The target is a family 2 glycosyl transferase from Pelosinus fermentans: MRISVCMATYNGERYINVQLNSILKQIGIYDEVIILDDCSTDKTIECINFFNDKRIKIIKNEFNFGPIKAIEKALQYATGDIIILSDQDDEWKDNKVNTIVQVFERNNIDVIQHDAMIVDGKGNIIHESWAQIIKFGSGITKNFVKNTYVGCCMAFKKEVLVKVLPIPPGVQMHDQWIGIVAELHGFRVKFIQDNLINYVRHGSNASPMVRRSMSQALYGRIKFIRAVTTHYFCRVF

The starting binder is a nanobody (VHH) of 114 residues: QVQLVESGGGLVQAEGSLRLSCLVSGDIDRGSPMGWYRQAPGKQREFVARIFDGDNTGYADSVRGRFTISKDNSKKTLYLQMGSLQPEDTAVYYCRLVGSGSYWGQGTQVTVSS

Predicted structure:
Amino acid sequence: MRISVCMATYNGERYINVQLNSILKQIGIYDEVIILDDCSTDKTIECINFFNDKRIKIIKNEFNFGPIKAIEKALQYATGDIIILSDQDDEWKDNKVNTIVQVFERNNIDVIQHDAMIVDGKGNIIHESWAQIIKFGSGITKNFVKNTYVGCCMAFKKEVLVKVLPIPPGVQMHDQWIGIVAELHGFRVKFIQDNLINYVRHGSNASPMVRRSMSQALYGRIKFIRAVTTHYFCRVF
Amino acid sequence: QVQLVESGGGLVQAEGSLRLSCLVSGDIDRGSPMGWYRQAPGKQREFVARIFDGDNTGYADSVRGRFTISKDNSKKTLYLQMGSLQPEDTAVYYCRLVGSGSYWGQGTQVTVSS
Repeated sequence: MRISVCMATYNGERYINVQLNSILKQIGIYDEVIILDDCSTDKTIECINFFNDKRIKIIKNEFNFGPIKAIEKALQYATGDIIILSDQDDEWKDNKVNTIVQVFERNNIDVIQHDAMIVDGKGNIIHESWAQIIKFGSGITKNFVKNTYVGCCMAFKKEVLVKVLPIPPGVQMHDQWIGIVAELHGFRVKFIQDNLINYVRHGSNASPMVRRSMSQALYGRIKFIRAVTTHYFCRVF
Repeated sequence: QVQLVESGGGLVQAEGSLRLSCLVSGDIDRGSPMGWYRQAPGKQREFVARIFDGDNTGYADSVRGRFTISKDNSKKTLYLQMGSLQPEDTAVYYCRLVGSGSYWGQGTQVTVSS
């Protein structure tokens, strides 16, 4: 099975080298890393180009459109059988790709989410298991009420991609959208206990752990329901 | 600040070998890759090789199998072992480091005579 790694980048010069190295040493010569650079103004692009690796494909936005639109655009270029989402600022453990491929090959599964270790910028462990903090698990109602899909821990077959794109403008979390819409279409989701990345917490992360107010949470849920309803009618189902 | 100083260039006969060194000084970001570029007279500077973490290497097609990049972290030194040298390898060779900054060395001349 051929792999497409999809990544959005923005002003990640301090992080991108470690992340890309951890990806490139695990994928094959026919695999691809699709990077959508969301108009970086630092050394991010220079760092990526220095790899001089033919598997890397860079697409540059003229403006910063934000992480959801950037990752959506990266996904539109994906040609692999397996899609792996990646942030610019983590570090993949050496067994990640092999573990993901084995799960897809040995099981009738369409979407995988794995666990992560939370570390600081110096590599010190903050939390040994992200899954234990937010209680990872599938379920449409569960993830609508309190999302546990985490993009940097997700991989899925290309057939899932066909059903989840485009991501509607009202969606605030692309990982929640992909996970729930995949379940709605009858795709098989598996949360595995394998801890496959170091999630590096450095204060500049795009996905902060910030509790929303009750009104913000309600408004976000209404927008999500509207997005699902529109998706269903536009997709003839 | 980061400084890069190349050495080991010189004149060598075709099919000969040469080893370039690049001494690194200053504080560098963890995981910053290092590499070599070269510039022949009248041509643009081109990629030769780069290295991550001692065992993740990449090479230009024109040098693959002939050149070997390596790094000695204890000596803070990057190496380029050049074998089977041809006149087309004649260039100024530059050491490079990219991370939060973009650094080049001053260059060292390699001349391969036929």

The site is largely helical. One stretch of the target presents Asn17, Val18, Asn21 and Lys25, and another presents Glu46, Cys47, Phe50 and Phe51, with charged and polar loop residues around them. The starting binder gathers Pro33, Tyr37, Arg50, Arg96 and Val98 against target Phe50. Residues are numbered sequentially along each chain, without an antibody numbering scheme. None of these binders has been made or tested; all structures and binding effects are computed.

The first trial makes the substitution Met34Leu in CDR1, where the methionine only grazes target Phe50. Judged against the starting design, Met34Leu is predicted to improve binding. The leucine is just as marginal to Phe50, but elsewhere binder Arg30 comes to rest on target Val18, and binder Ser100 on target Glu13. The benefit therefore seems indirect, perhaps a change in how the loops are supported. This variant becomes the baseline, the best design so far, on which the next substitution is made.

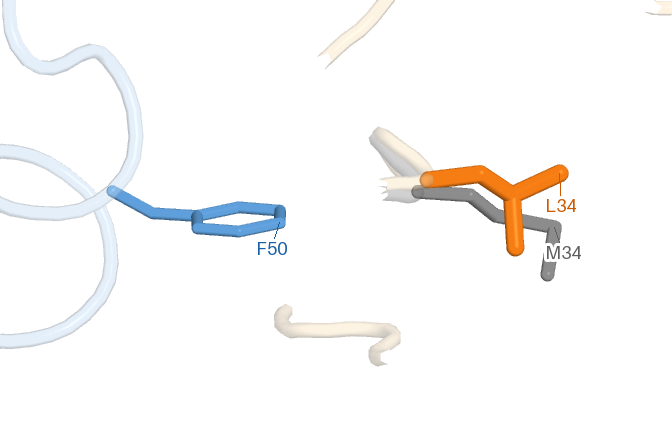
Met34Leu beside target Phe50, with the old side chain in gray, the new one in orange and the target in blue. These views use one predicted model apiece and draw its polar contacts as dashes; the discussion ignores those that don't recur across predictions.

Arg30Leu replaces a CDR1 arginine that lies against target Val18 and forms a salt bridge with target Glu91. The predicted result is a severe impairment of binding. Leucine keeps no steady contact with the target, which suggests that a hydrophobic side chain cannot stand in for the reach and charge of arginine here. The baseline keeps Arg30.

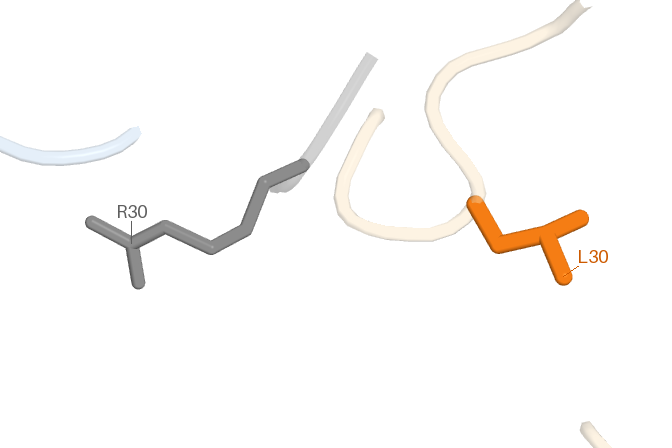
Arg30Leu, with the old binder laid onto the new pose and no target residue close enough to draw.

Pro33Leu alters a CDR1 residue that sits against target Asn17 and Phe50. With this substitution, binding is expected to improve. Leucine keeps both contacts and extends to target Phe51, probably covering the aromatic patch more fully than the compact proline ring does. Its neighbors adjust as well. The backbone of binder Gly31 gains a hydrogen bond to target Asn17, binder Phe47 meets target Phe50, and binder Phe52 trades target Phe51 for Val18, while binder Ser100 eases away from target Glu13. Leu33 joins Leu34 in the baseline.

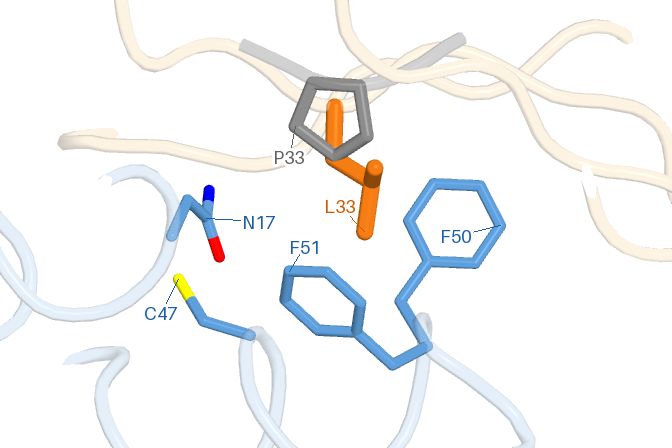
Pro33Leu with target Asn17, Cys47, Phe50 and Phe51.

In CDR3, Val98His replaces a valine that nestles among target Glu46, Cys47 and Phe50 and makes a backbone hydrogen bond to target Asn17. Predicted binding goes down sharply. The variant cannot be placed reliably on the target, so its contacts are unknown. A plausible inference is that the larger, more polar ring does not fit the space that valine fills. Val98 stays.

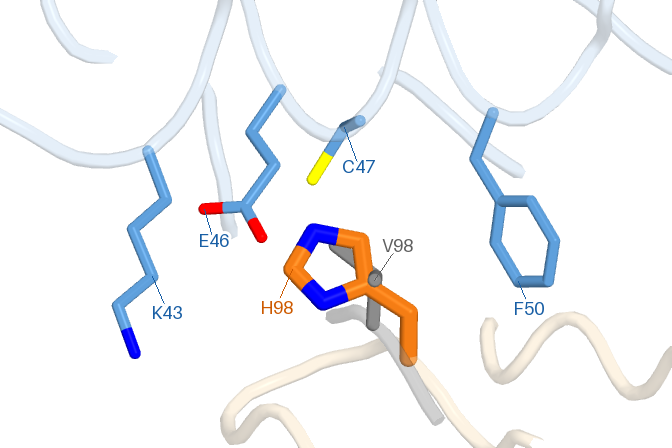
Val98His with target Lys43, Glu46, Cys47 and Phe50.

Leu33Val returns to the binder leucine that touches target Asn17, Phe50 and Phe51. In the prediction, this substitution seems to hurt binding badly. Valine touches the same residues, so the contacts alone do not explain the loss. Since both proline and valine fare worse than leucine, the position may need the longer side chain for a close fit. The baseline retains Leu33.

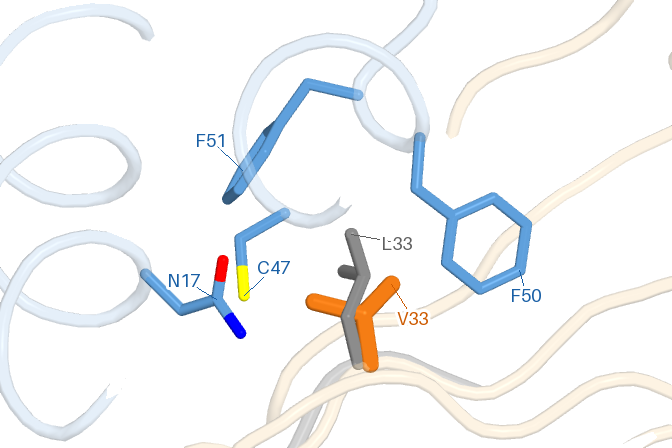
Leu33Val with target Asn17, Cys47, Phe50 and Phe51.

Gly101Tyr puts an aromatic side chain on a CDR3 residue that only brushes target Lys43. Relative to the baseline, it confers greatly diminished predicted binding. Tyrosine makes no more of Lys43 than glycine does, and the only added packing is between binder Arg96 and target Glu46. These contacts do not account for the result, although the loop may depend on a backbone shape that glycine adopts more easily. Gly101 is kept.

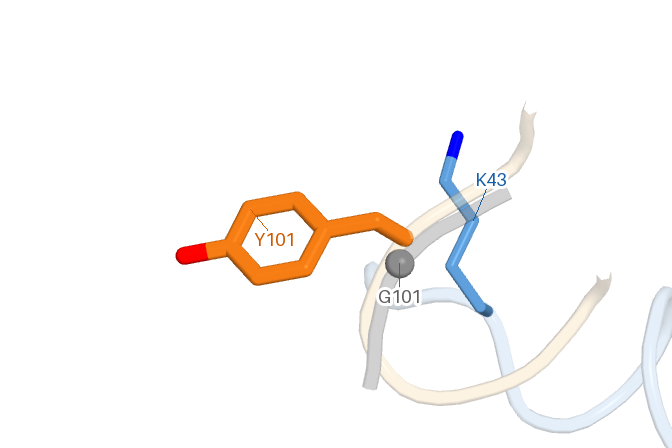
Gly101Tyr with target Lys43.

Ser32Asp introduces a negative charge in CDR1, where the serine makes glancing contact with target Asn17. The computed effect on binding is a probable wash. Aspartate finds no lasting partner on the target, and neither side chain appears to contribute much to the interface. The baseline keeps Ser32.

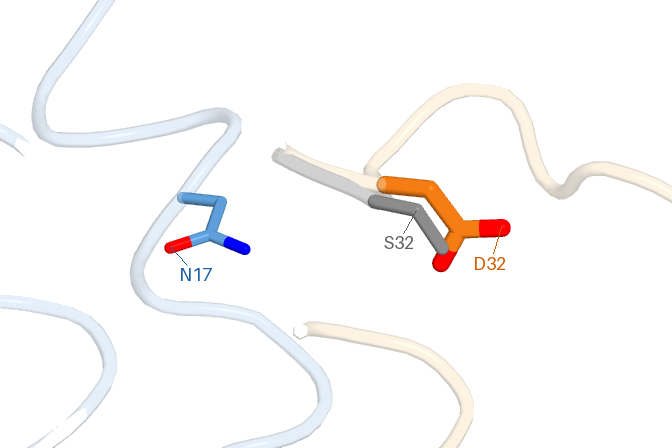
Ser32Asp with target Asn17.

Next door, Gly31Leu adds a side chain to the binder residue whose backbone bonds to target Asn17. If this substitution were made, binding would be expected to suffer. The hydrogen bond survives, the new leucine reaches target Val18, and binder Leu33 gains contact with target Cys47. Added contacts thus need not make a better design. The cost may lie in straining a loop that suits glycine, and Gly31 remains.

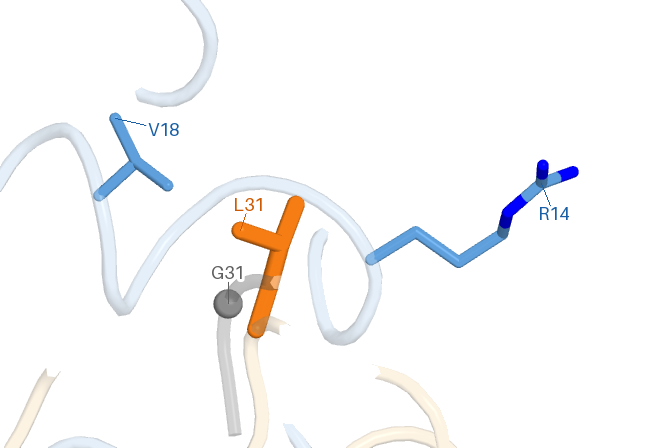
Gly31Leu with target Arg14 and Val18.

Ser100Arg lengthens a CDR3 residue that skims target Glu13, Arg14 and Lys43. Predicted binding stays about where it is. The new arginine lies against target Arg14, which also brings two positive charges together, so any gain from packing may be offset by repulsion. The substitution is not carried forward.

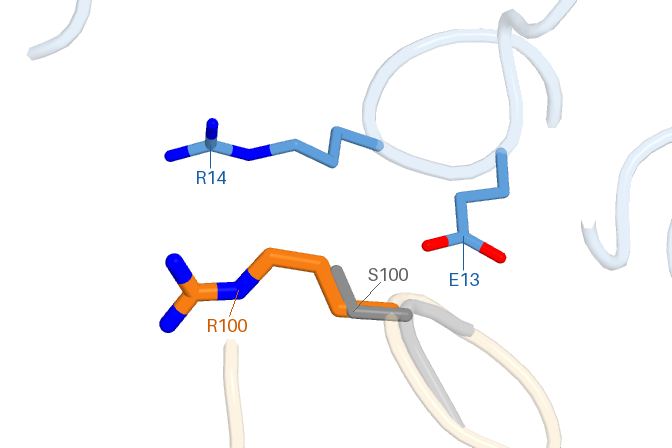
Ser100Arg with target Glu13 and Arg14.

Ser100Thr adds a methyl group to the same lightly engaged serine. This substitution seems not to matter for predicted binding. Threonine settles against target Glu13 and Arg14 without adding a charge, yet brings no clear benefit. With serine, arginine and threonine all faring alike, the simplest reading is that this edge of the site contributes little. Ser100 stays in the baseline.

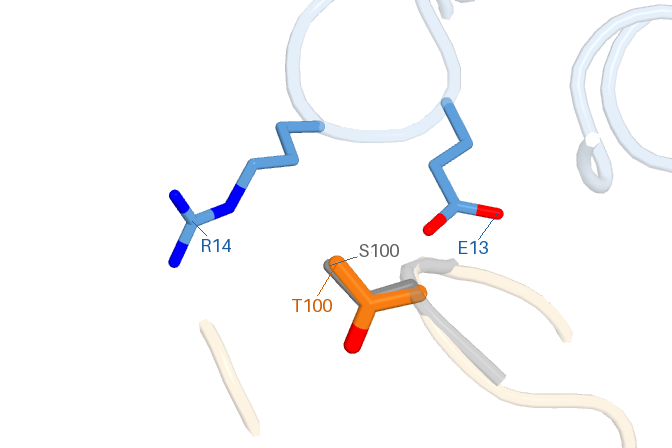
Ser100Thr with target Glu13 and Arg14.

In CDR2, Gly54Asp changes a residue that has no consistent contact with the target. Compared with the baseline, it is predicted to confer improved binding. The aspartate forms a hydrogen bond to target Asn21 and a salt bridge with target Lys25. These residues lie about one helical turn apart, and the gain probably comes from a single carboxylate engaging both. Asp54 enters the baseline alongside Leu33 and Leu34.

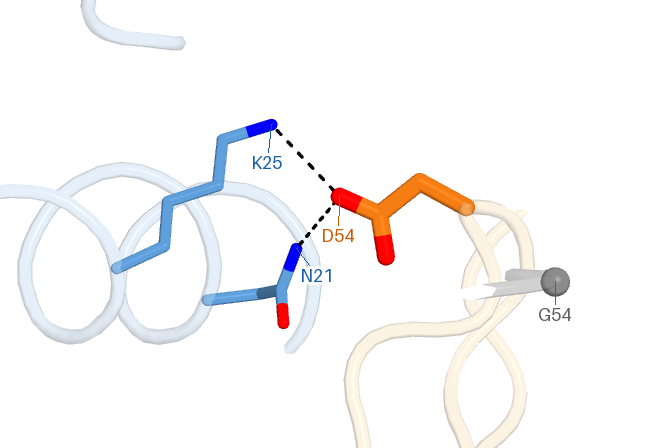
Gly54Asp with target Asn21 and Lys25, the old binder laid onto the new pose.

Asp54Glu keeps that charge but lengthens by one methylene the side chain that bonds to target Asn21 and Lys25. The prediction is a probable impairment of binding. Glutamate holds neither partner, although binder Asn56 now packs against target Asn21. Charge alone appears insufficient: glycine offers no carboxylate, and glutamate presumably carries its own too far out or too loosely. Asp54 is retained.

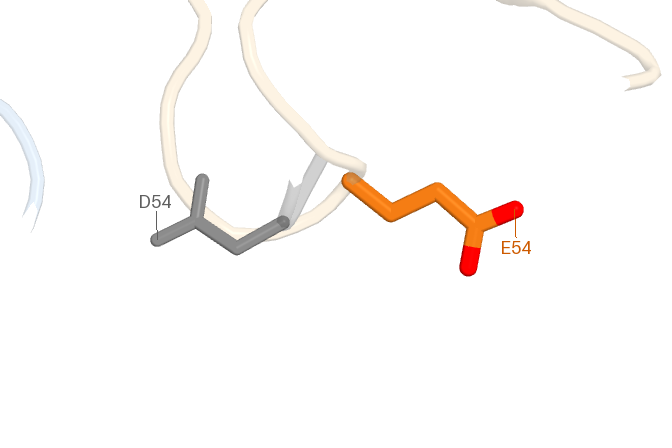
Asp54Glu, with the old binder laid onto the new pose and no target residue near enough to show.

Ser102Arg replaces a CDR3 serine that rests against target Lys43 and forms a hydrogen bond with target Glu46. With this substitution, binding is expected to be severely compromised. Arginine touches both residues and even forms a salt bridge with Glu46, but binder Val98 loses its contact with that glutamate. The bulky side chain may disturb the fit around Val98 at a cost greater than the salt bridge repays. The baseline keeps Ser102.

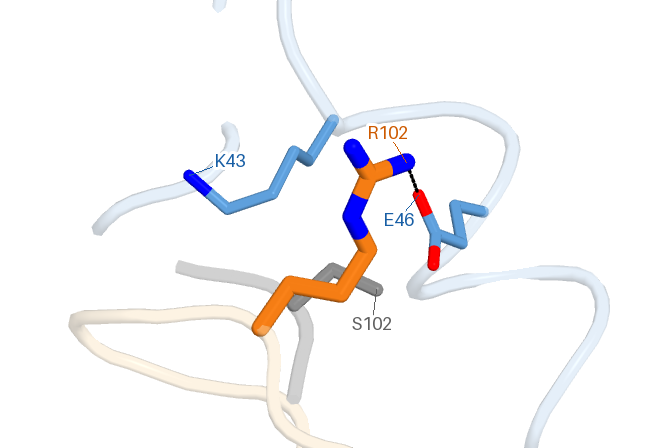
Ser102Arg with target Lys43 and Glu46.

Arg96Met exchanges a CDR3 arginine that pairs with target Glu46 and leans on target Phe50. Predicted binding goes down. Methionine preserves the contact with Phe50 but cannot form the salt bridge, which suggests that the charge matters in addition to the packing. Arg96 stays.

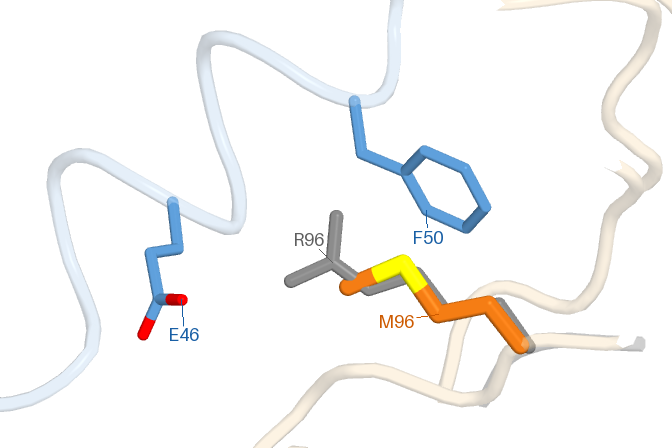
Arg96Met with target Glu46 and Phe50.

The best design overall is Pro33Leu/Met34Leu/Gly54Asp. It is predicted to bind far better than the starting nanobody, and its interface is modelled with confidence.

Its sequence is: QVQLVESGGGLVQAEGSLRLSCLVSGDIDRGSLLGWYRQAPGKQREFVARIFDDDNTGYADSVRGRFTISKDNSKKTLYLQMGSLQPEDTAVYYCRLVGSGSYWGQGTQVTVSS

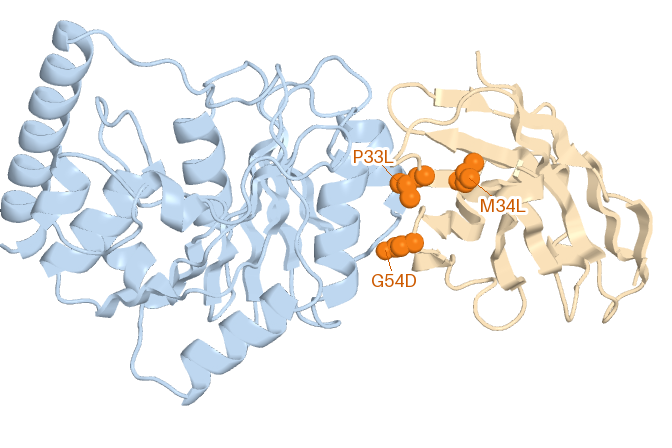
The whole final complex, with the target in pale blue, the binder in pale orange and the side chains of Pro33Leu/Met34Leu/Gly54Asp as orange spheres.

The predictions favor a binder that fits closely around target Phe50 and Phe51. That calls for leucine at binder position 33 and a compact valine at 98, with Leu34 apparently helping indirectly. Binder Tyr37, Phe47 and Arg50 also line this patch, and Phe52 covers the neighboring helix, though none of these is varied here.

Around that core, the predictions favor polar groups of suitable length: binder Asp54 for target Asn21 and Lys25, and binder Arg96 with a small Ser102 for target Glu46. The backbones of binder Gly31 and Val98 engage target Asn17. Arginine is strongly preferred to leucine at binder position 30, even though it is not among the steady contacts of the final model, whereas positions 32 and 100 tolerate the substitutions tried.

The changes to avoid in the binder are bulky replacements for Gly31, Val98, Gly101 or Ser102, a shorter side chain at 33, a longer acid at 54, and hydrophobic replacements for the arginines at 30 and 96. On this target, an added contact seems to improve predicted binding only when it suits the fit already in place.